# Reading a minibinder interface on an AAA domain-containing protein

The target, an AAA domain-containing protein from Pseudomonadota, has this sequence: MVCATDRYDVCVIDTNPNPDIRYAAAMIAADHVLSPIQLNQEAIDGIGALFNHARYGLGKIKATFNPNLNFMGILPNLVEPTPFQRNNFAQIVRHFPQHLLEIQSMPKLFALIQKRSVIAEAQASGQFVADMRKTAARDTWREIKPVLDLIARKLSKEA

The starting design is a 64-residue minibinder: MIERERLNGLKFFFTSSKKELYEVLIELPSESDEIYALAFDTKDVIKDAVLFQYRIEFEYLKNQ

The two are predicted to dock like this:
Amino acid sequence: MVCATDRYDVCVIDTNPNPDIRYAAAMIAADHVLSPIQLNQEAIDGIGALFNHARYGLGKIKATFNPNLNFMGILPNLVEPTPFQRNNFAQIVRHFPQHLLEIQSMPKLFALIQKRSVIAEAQASGQFVADMRKTAARDTWREIKPVLDLIARKLSKEA
Amino acid sequence: MIERERLNGLKFFFTSSKKELYEVLIELPSESDEIYALAFDTKDVIKDAVLFQYRIEFEYLKNQ
């Protein structure tokens, strides 16, 4: 039985890149799914399978094992300002806008996390980027905090 | 402090604050086929994930 949502205890289950029964088990055990993707053609071609894959698709999991599972959204990650990625993002907006996380409604903006070397630096040094004392870290935190705040709000389902 | 567990090839990151949640979400590598599954009530999530692996195997074997 799921506990009351007024507690803020969240477990993040990171699945391995090898889709298998463990991957599906994570989706069955969870309340929400967040799907980070990179803006390349392979990831975009895979969006349909995210929902419709015969063994591990969200449609199968919701229909058979976990009807209360909430798909939170697709989150573009490691984003770079290239014509290729801009075109790929436009394809997602055209074909799957309901699966993107809206961070602002006027003007309409979707959540994404840009590729920043300071994030990798934070990981390598065991620091949280918001605690690092350098301009690049402060700028990056300003960029990504609204995205993380949105995710936190969606986990908190109070009306 | 983020508590980590590994069981049956799953990585569980238990967070008890917004800051800890943000640390996990920002620090995890992201690949094209990775999924973050997020759960409340962390006491049961490991047990449920293990039990659900058995349910999936049973359902697929039953349908072969």

The site centres on a target strand running from D9 to D14, which pairs with the binder's second strand. The binder's third strand meets the neighbouring target strand around H32. Its first helix lies against target F128, L148 and I151, and its second against target I21 and I28.

All structures and outcomes here are model predictions, untested by experiment. Each round is compared with the reference, the best design so far, and every change is to the binder.

## Round 1: L38I

Here L38I keeps predicted binding steady. In the third strand, L38 touches target V10, H32 and L155, and its backbone hydrogen-bonds to target D31 and H32. Isoleucine keeps the backbone bonds and L155 but loses the other side-chain contacts. A new backbone bond from binder T15 to target D9 may help compensate. The starting design remains the reference.

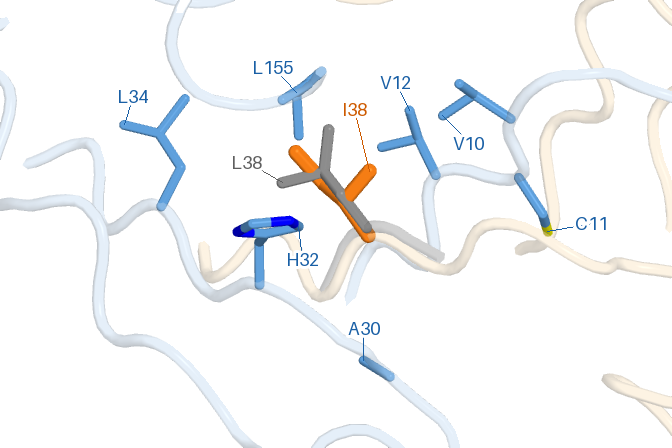
L38I near target V10, H32 and L155, with the old side chain gray, the new one orange and target residues blue. Throughout, dashed lines are the polar contacts of just the one model drawn; the description keeps to bonds found in a majority of the models.

## Round 2: Y22F

The thing to know about Y22F is that it leaves the modelled interaction essentially alone. From the first helix, either ring rests against target F128, W141, L148 and A152. Removing the hydroxyl costs hydrogen bonds to target L148 and D149, while binder K18 gains a salt bridge to D149. The hydroxyl appears dispensable, and the reference keeps Y22.

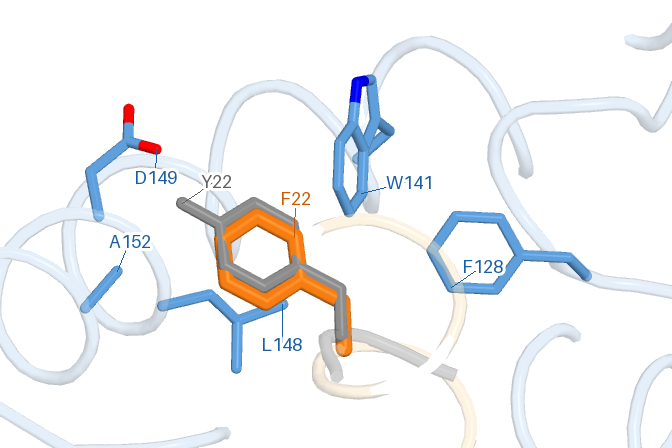
Y22F among target F128, W141, L148, D149 and A152.

## Round 3: L25A

Now, when it comes to L25A, predicted binding gets much worse. L25 reaches from the first helix to target L148 and I151, and with alanine the binder can no longer be placed reliably. A methyl group is probably too short to fill this hydrophobic space. L25 stays.

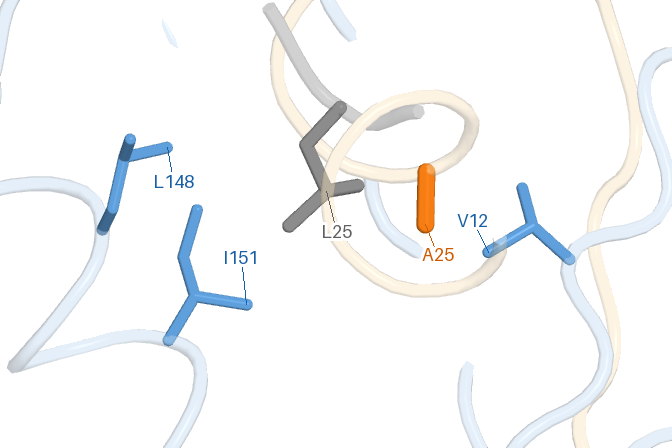
L25A, laid onto the earlier design's pose, with target V12, L148 and I151.

## Round 4: A37F

Here A37F makes little difference to expected binding. Just before the third strand, A37 forms a backbone bond with target I13 and touches target I13 and A26. Phenylalanine only grazes target V12, I13, H32 and V33. The contacts do not explain why that loss is tolerated. The reference is unchanged.

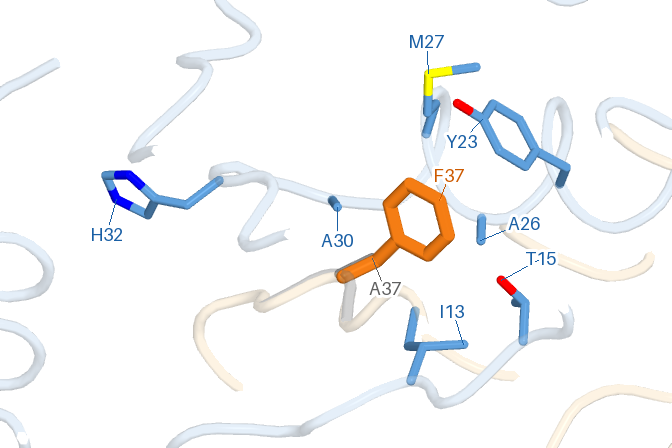
A37F beside target I13, A26 and H32.

## Round 5: Y60F

The thing to know about Y60F is that the predicted interaction holds level. Near the end of the second helix, Y60 leans against target R55 and hydrogen-bonds to its backbone. Phenylalanine keeps only the ring contact, suggesting that the bond contributes little. Y60 is retained.

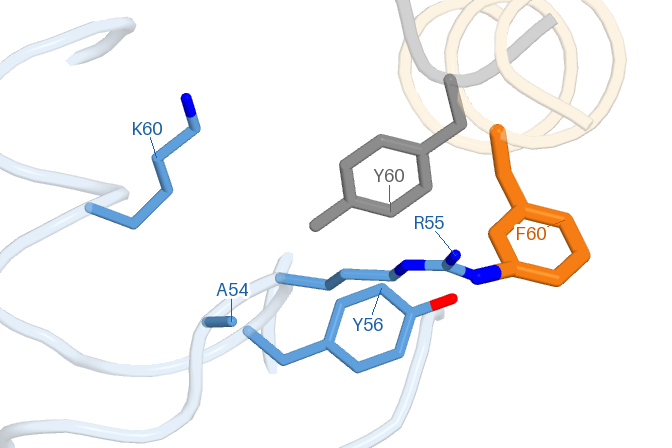
Y60F next to target R55 and Y56.

## Round 6: E34L

When it comes to E34L, modelled binding stays about where it was. Binder E34 is a loop residue close to target D14, another negative charge. Leucine removes that repulsion but merely brushes target L34, S35 and P36, and binder I35 loses its hydrogen bonds to target T15. These effects may cancel, and the change is not kept.

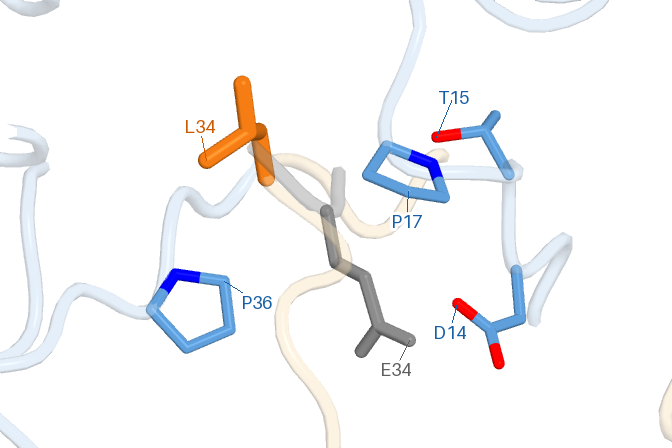
E34L near target D14, T15 and P36.

## Round 7: K18L

Here K18L leaves predicted binding roughly unchanged. Both side chains lie against target Y8 from the first helix. Lysine has a hydrocarbon stem beneath its charge, so leucine plausibly offers much the same surface. The reference keeps K18.

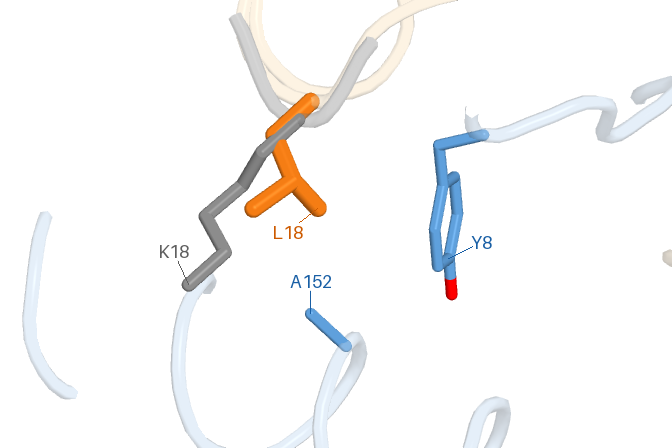
K18L with target Y8 and A152.

## Round 8: L38F

The thing to know about L38F is that it strengthens the predicted interaction. Phenylalanine preserves leucine's backbone bonds and its contacts with target V10, H32 and L155, then extends to target V12, L34 and M72. The larger ring seems to fill this mostly hydrophobic pocket more completely. This design becomes the reference.

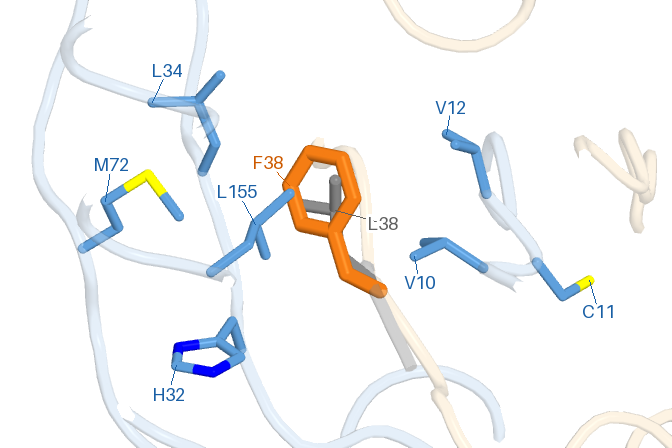
L38F among target V10, V12, H32, L34, M72 and L155.

## Round 9: F38S

Now, with F38S, expected binding gets worse. Small, polar serine makes only glancing contact with target V10, C11, D31 and L155, and the backbone bonds to target D31 and H32 disappear. Alongside leucine, isoleucine and phenylalanine, this suggests that the pocket needs hydrophobic bulk, which may also steady the strand pairing. F38 stays.

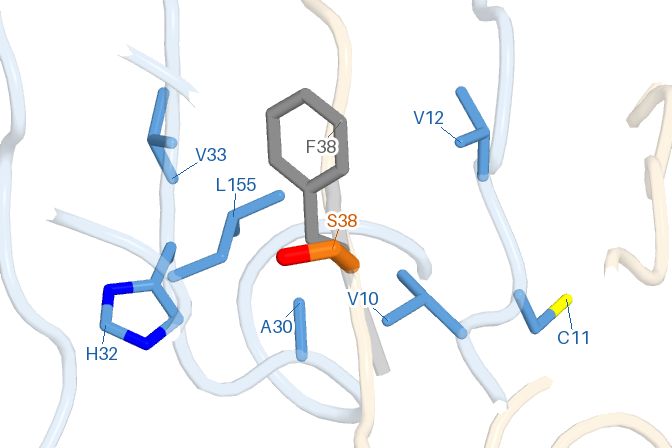
F38S near target V10, C11, H32 and L155.

## Round 10: F40Y

Here F40Y holds computed binding steady. Further along the third strand, F40 touches target V10, D31, H32, L155 and E158. Tyrosine loses E158 but adds hydrogen bonds to target H32 and the backbone of L155. Such bonds replace ones made with water, which may explain the lack of net gain. The reference keeps F40.

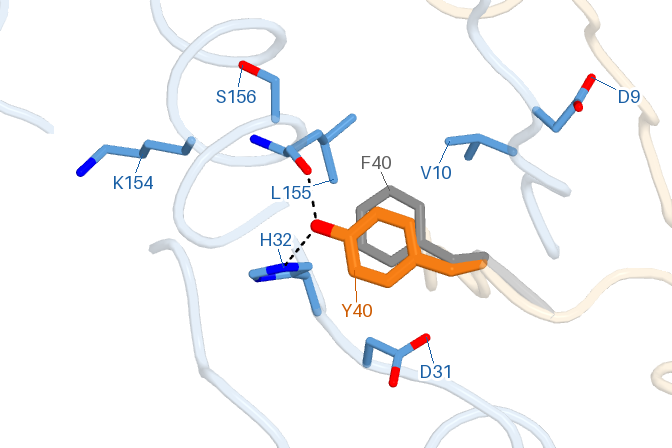
F40Y beside target V10, D31, H32 and L155.

## Round 11: F12L and L25E

The thing to know about F12L with L25E is that the pair greatly weakens the predicted interaction. In the reference, F12 in the second strand covers target C11 and I13, while L25 meets target L148 and I151. The variant has no dependable placement. Putting a charge against hydrophobic residues is a likely cause, given round 3, but the smaller side chain at 12 may also contribute. Neither change is kept.

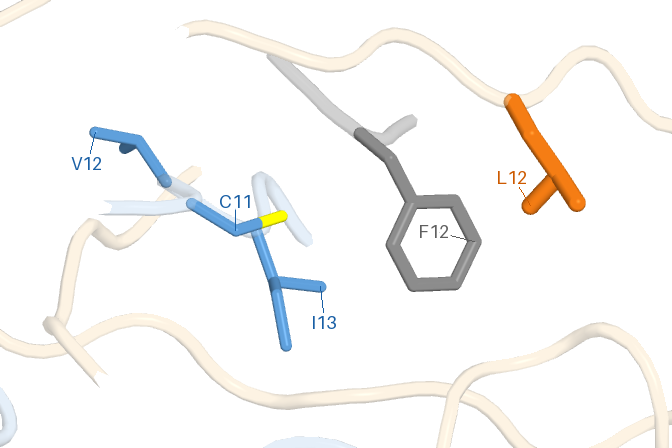
F12L, laid onto the earlier design's pose, with target C11, V12 and I13.

## Round 12: A49R

When it comes to A49R, predicted binding gets better. From the second helix, alanine scarcely reaches target A25 and A29. Arginine lies against A29 and hydrogen-bonds to its backbone, a suitable job for a long hydrogen-bond donor at the end of a target helix. Elsewhere, binder F14 gains target Y8 and binder T15 bonds to target D9, while binder T42 and V45 lose contacts, so the benefit may not be purely local. R49 joins F38 in the new reference.

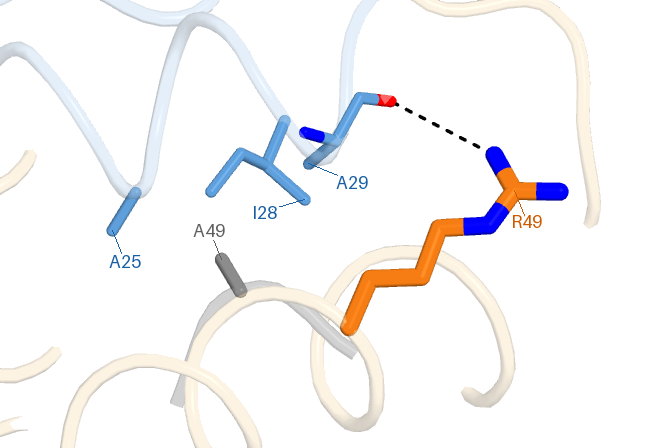
A49R near target A25, I28 and A29.

## Round 13: F14N

Here F14N sharply lowers modelled binding. F14, in the second strand, rests against target Y8 and C11, whereas asparagine finds no lasting contact. The binder moves, and its T15 loses hydrogen bonds to target D9 and V10. The ring probably helps hold this end of the strand pairing in place. F14 stays.

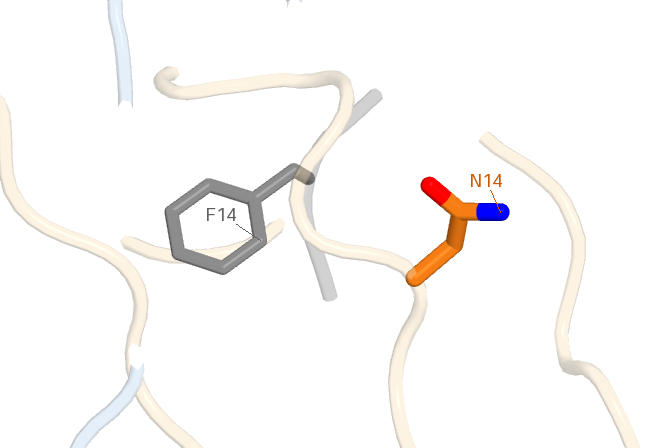
F14N, with the old binder laid onto the new pose and no target residue close enough to draw.

## Round 14: E31Q

The thing to know about E31Q is that it hardly alters the predicted interaction. Binder E31 sits in a loop without a stable target contact, and glutamine only skims target N77 and L78. The charge seems to matter little here, and the reference stands.

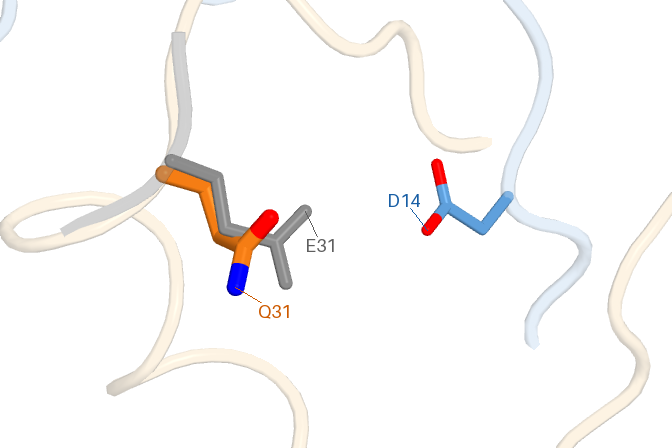
E31Q with target D14.

## Round 15: L10N and T15M

Now, when it comes to L10N with T15M, expected binding gets far worse. Both lie in the second strand, where L10 touches target I13, T15 and R22, and binder T15 hydrogen-bonds to the backbone of target D9 and V10. No trustworthy arrangement of the complex emerges. Asparagine gives up hydrophobic surface, and methionine lacks threonine's hydroxyl and strand-favoring branch, so either or both could be responsible. Neither is kept.

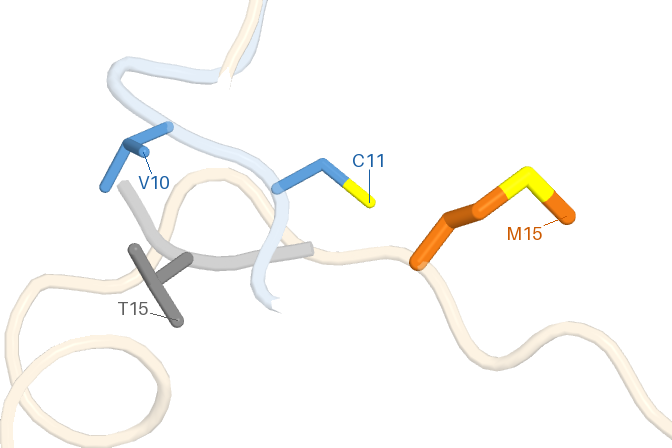
T15M, laid onto the earlier design's pose, with target V10 and C11.

## Round 16: A37G and F38I

Here A37G with F38I raises predicted binding. The binder also settles differently. G37 bonds to target T15, where A37 paired with target I13 and touched A26. I38 leaves the pocket that F38 filled, pairing with target L34 and touching target P36.

The pocket does not stay empty. The third strand slides along by two residues, so binder F40 now occupies it and binder A39 pairs with target I13. Glycine's flexibility may permit this slide, but the effects of the two changes cannot be separated. Both enter the reference, along with R49.

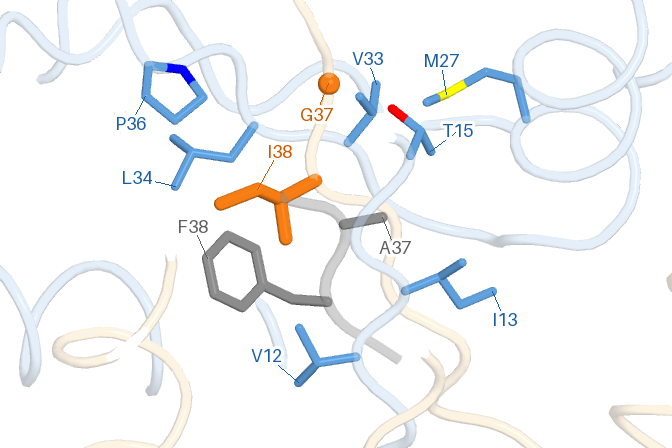
A37G and F38I, with the old binder laid onto the new pose, near target I13, T15, L34 and P36.

## Round 17: E3P

The thing to know about E3P is that it severely weakens the computed interaction. E3, in the first strand, lies against target Y8. Proline loses that contact and the binder is displaced, with its N8, L21 and L28 losing target R22, L155 and D14, respectively. Proline has no backbone NH and restricts the chain's shape, so it may distort the strand. E3 stays.

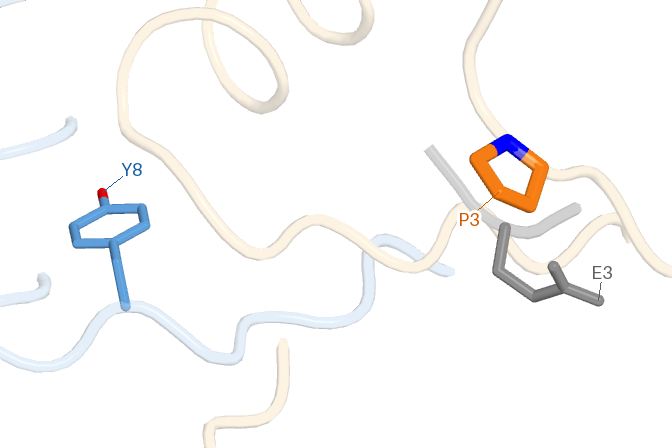
E3P beside target Y8.

## The resulting design

The best design overall comes from round 16 and differs from the start by A37G, L38I and A49R. Its predicted binding is far better than the starting design's, and its interface is modelled with confidence. R49 no longer shows a target contact, so its earlier role does not seem to survive the rearrangement.

The final sequence is: MIERERLNGLKFFFTSSKKELYEVLIELPSESDEIYGIAFDTKDVIKDRVLFQYRIEFEYLKNQ

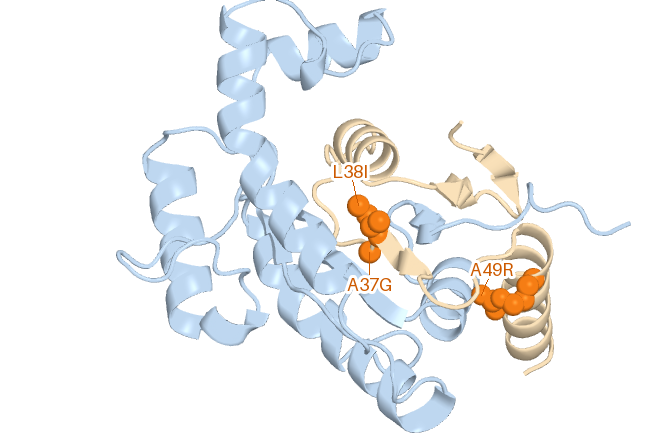
The whole final complex, with the target pale blue, the binder pale orange and side chains that differ from the start as orange spheres.

## What this target wants

The predictions favor a binder that pairs backbone to backbone with target D9 to D14 and D31 to L34, supported by hydrophobic side chains. The pocket formed by target V10, V12, H32, L34, M72 and L155 does best, among the residues tried, with phenylalanine, supplied first by binder position 38 and finally by 40. They also favor a ring at binder 14 against target Y8 and C11, and a leucine-sized hydrophobe at binder 25 against target L148 and I151.

Binder L10, F12 and T15 are prudent to keep, although each was changed only as part of a pair. Tyrosine or phenylalanine serves at binder 22 and 60, and positions 18, 31 and 34 tolerate the substitutions tried. Arginine at 49 helps in the earlier arrangement, while G37 and I38 are favored together in the later one.

The predictions argue against a small polar residue in the main pocket or at binder 14, alanine or probably a charge at 25, and proline at 3. Extra hydrogen bonds from a tyrosine hydroxyl offer little predicted benefit compared with filling the hydrophobic spaces and preserving the strand pairing.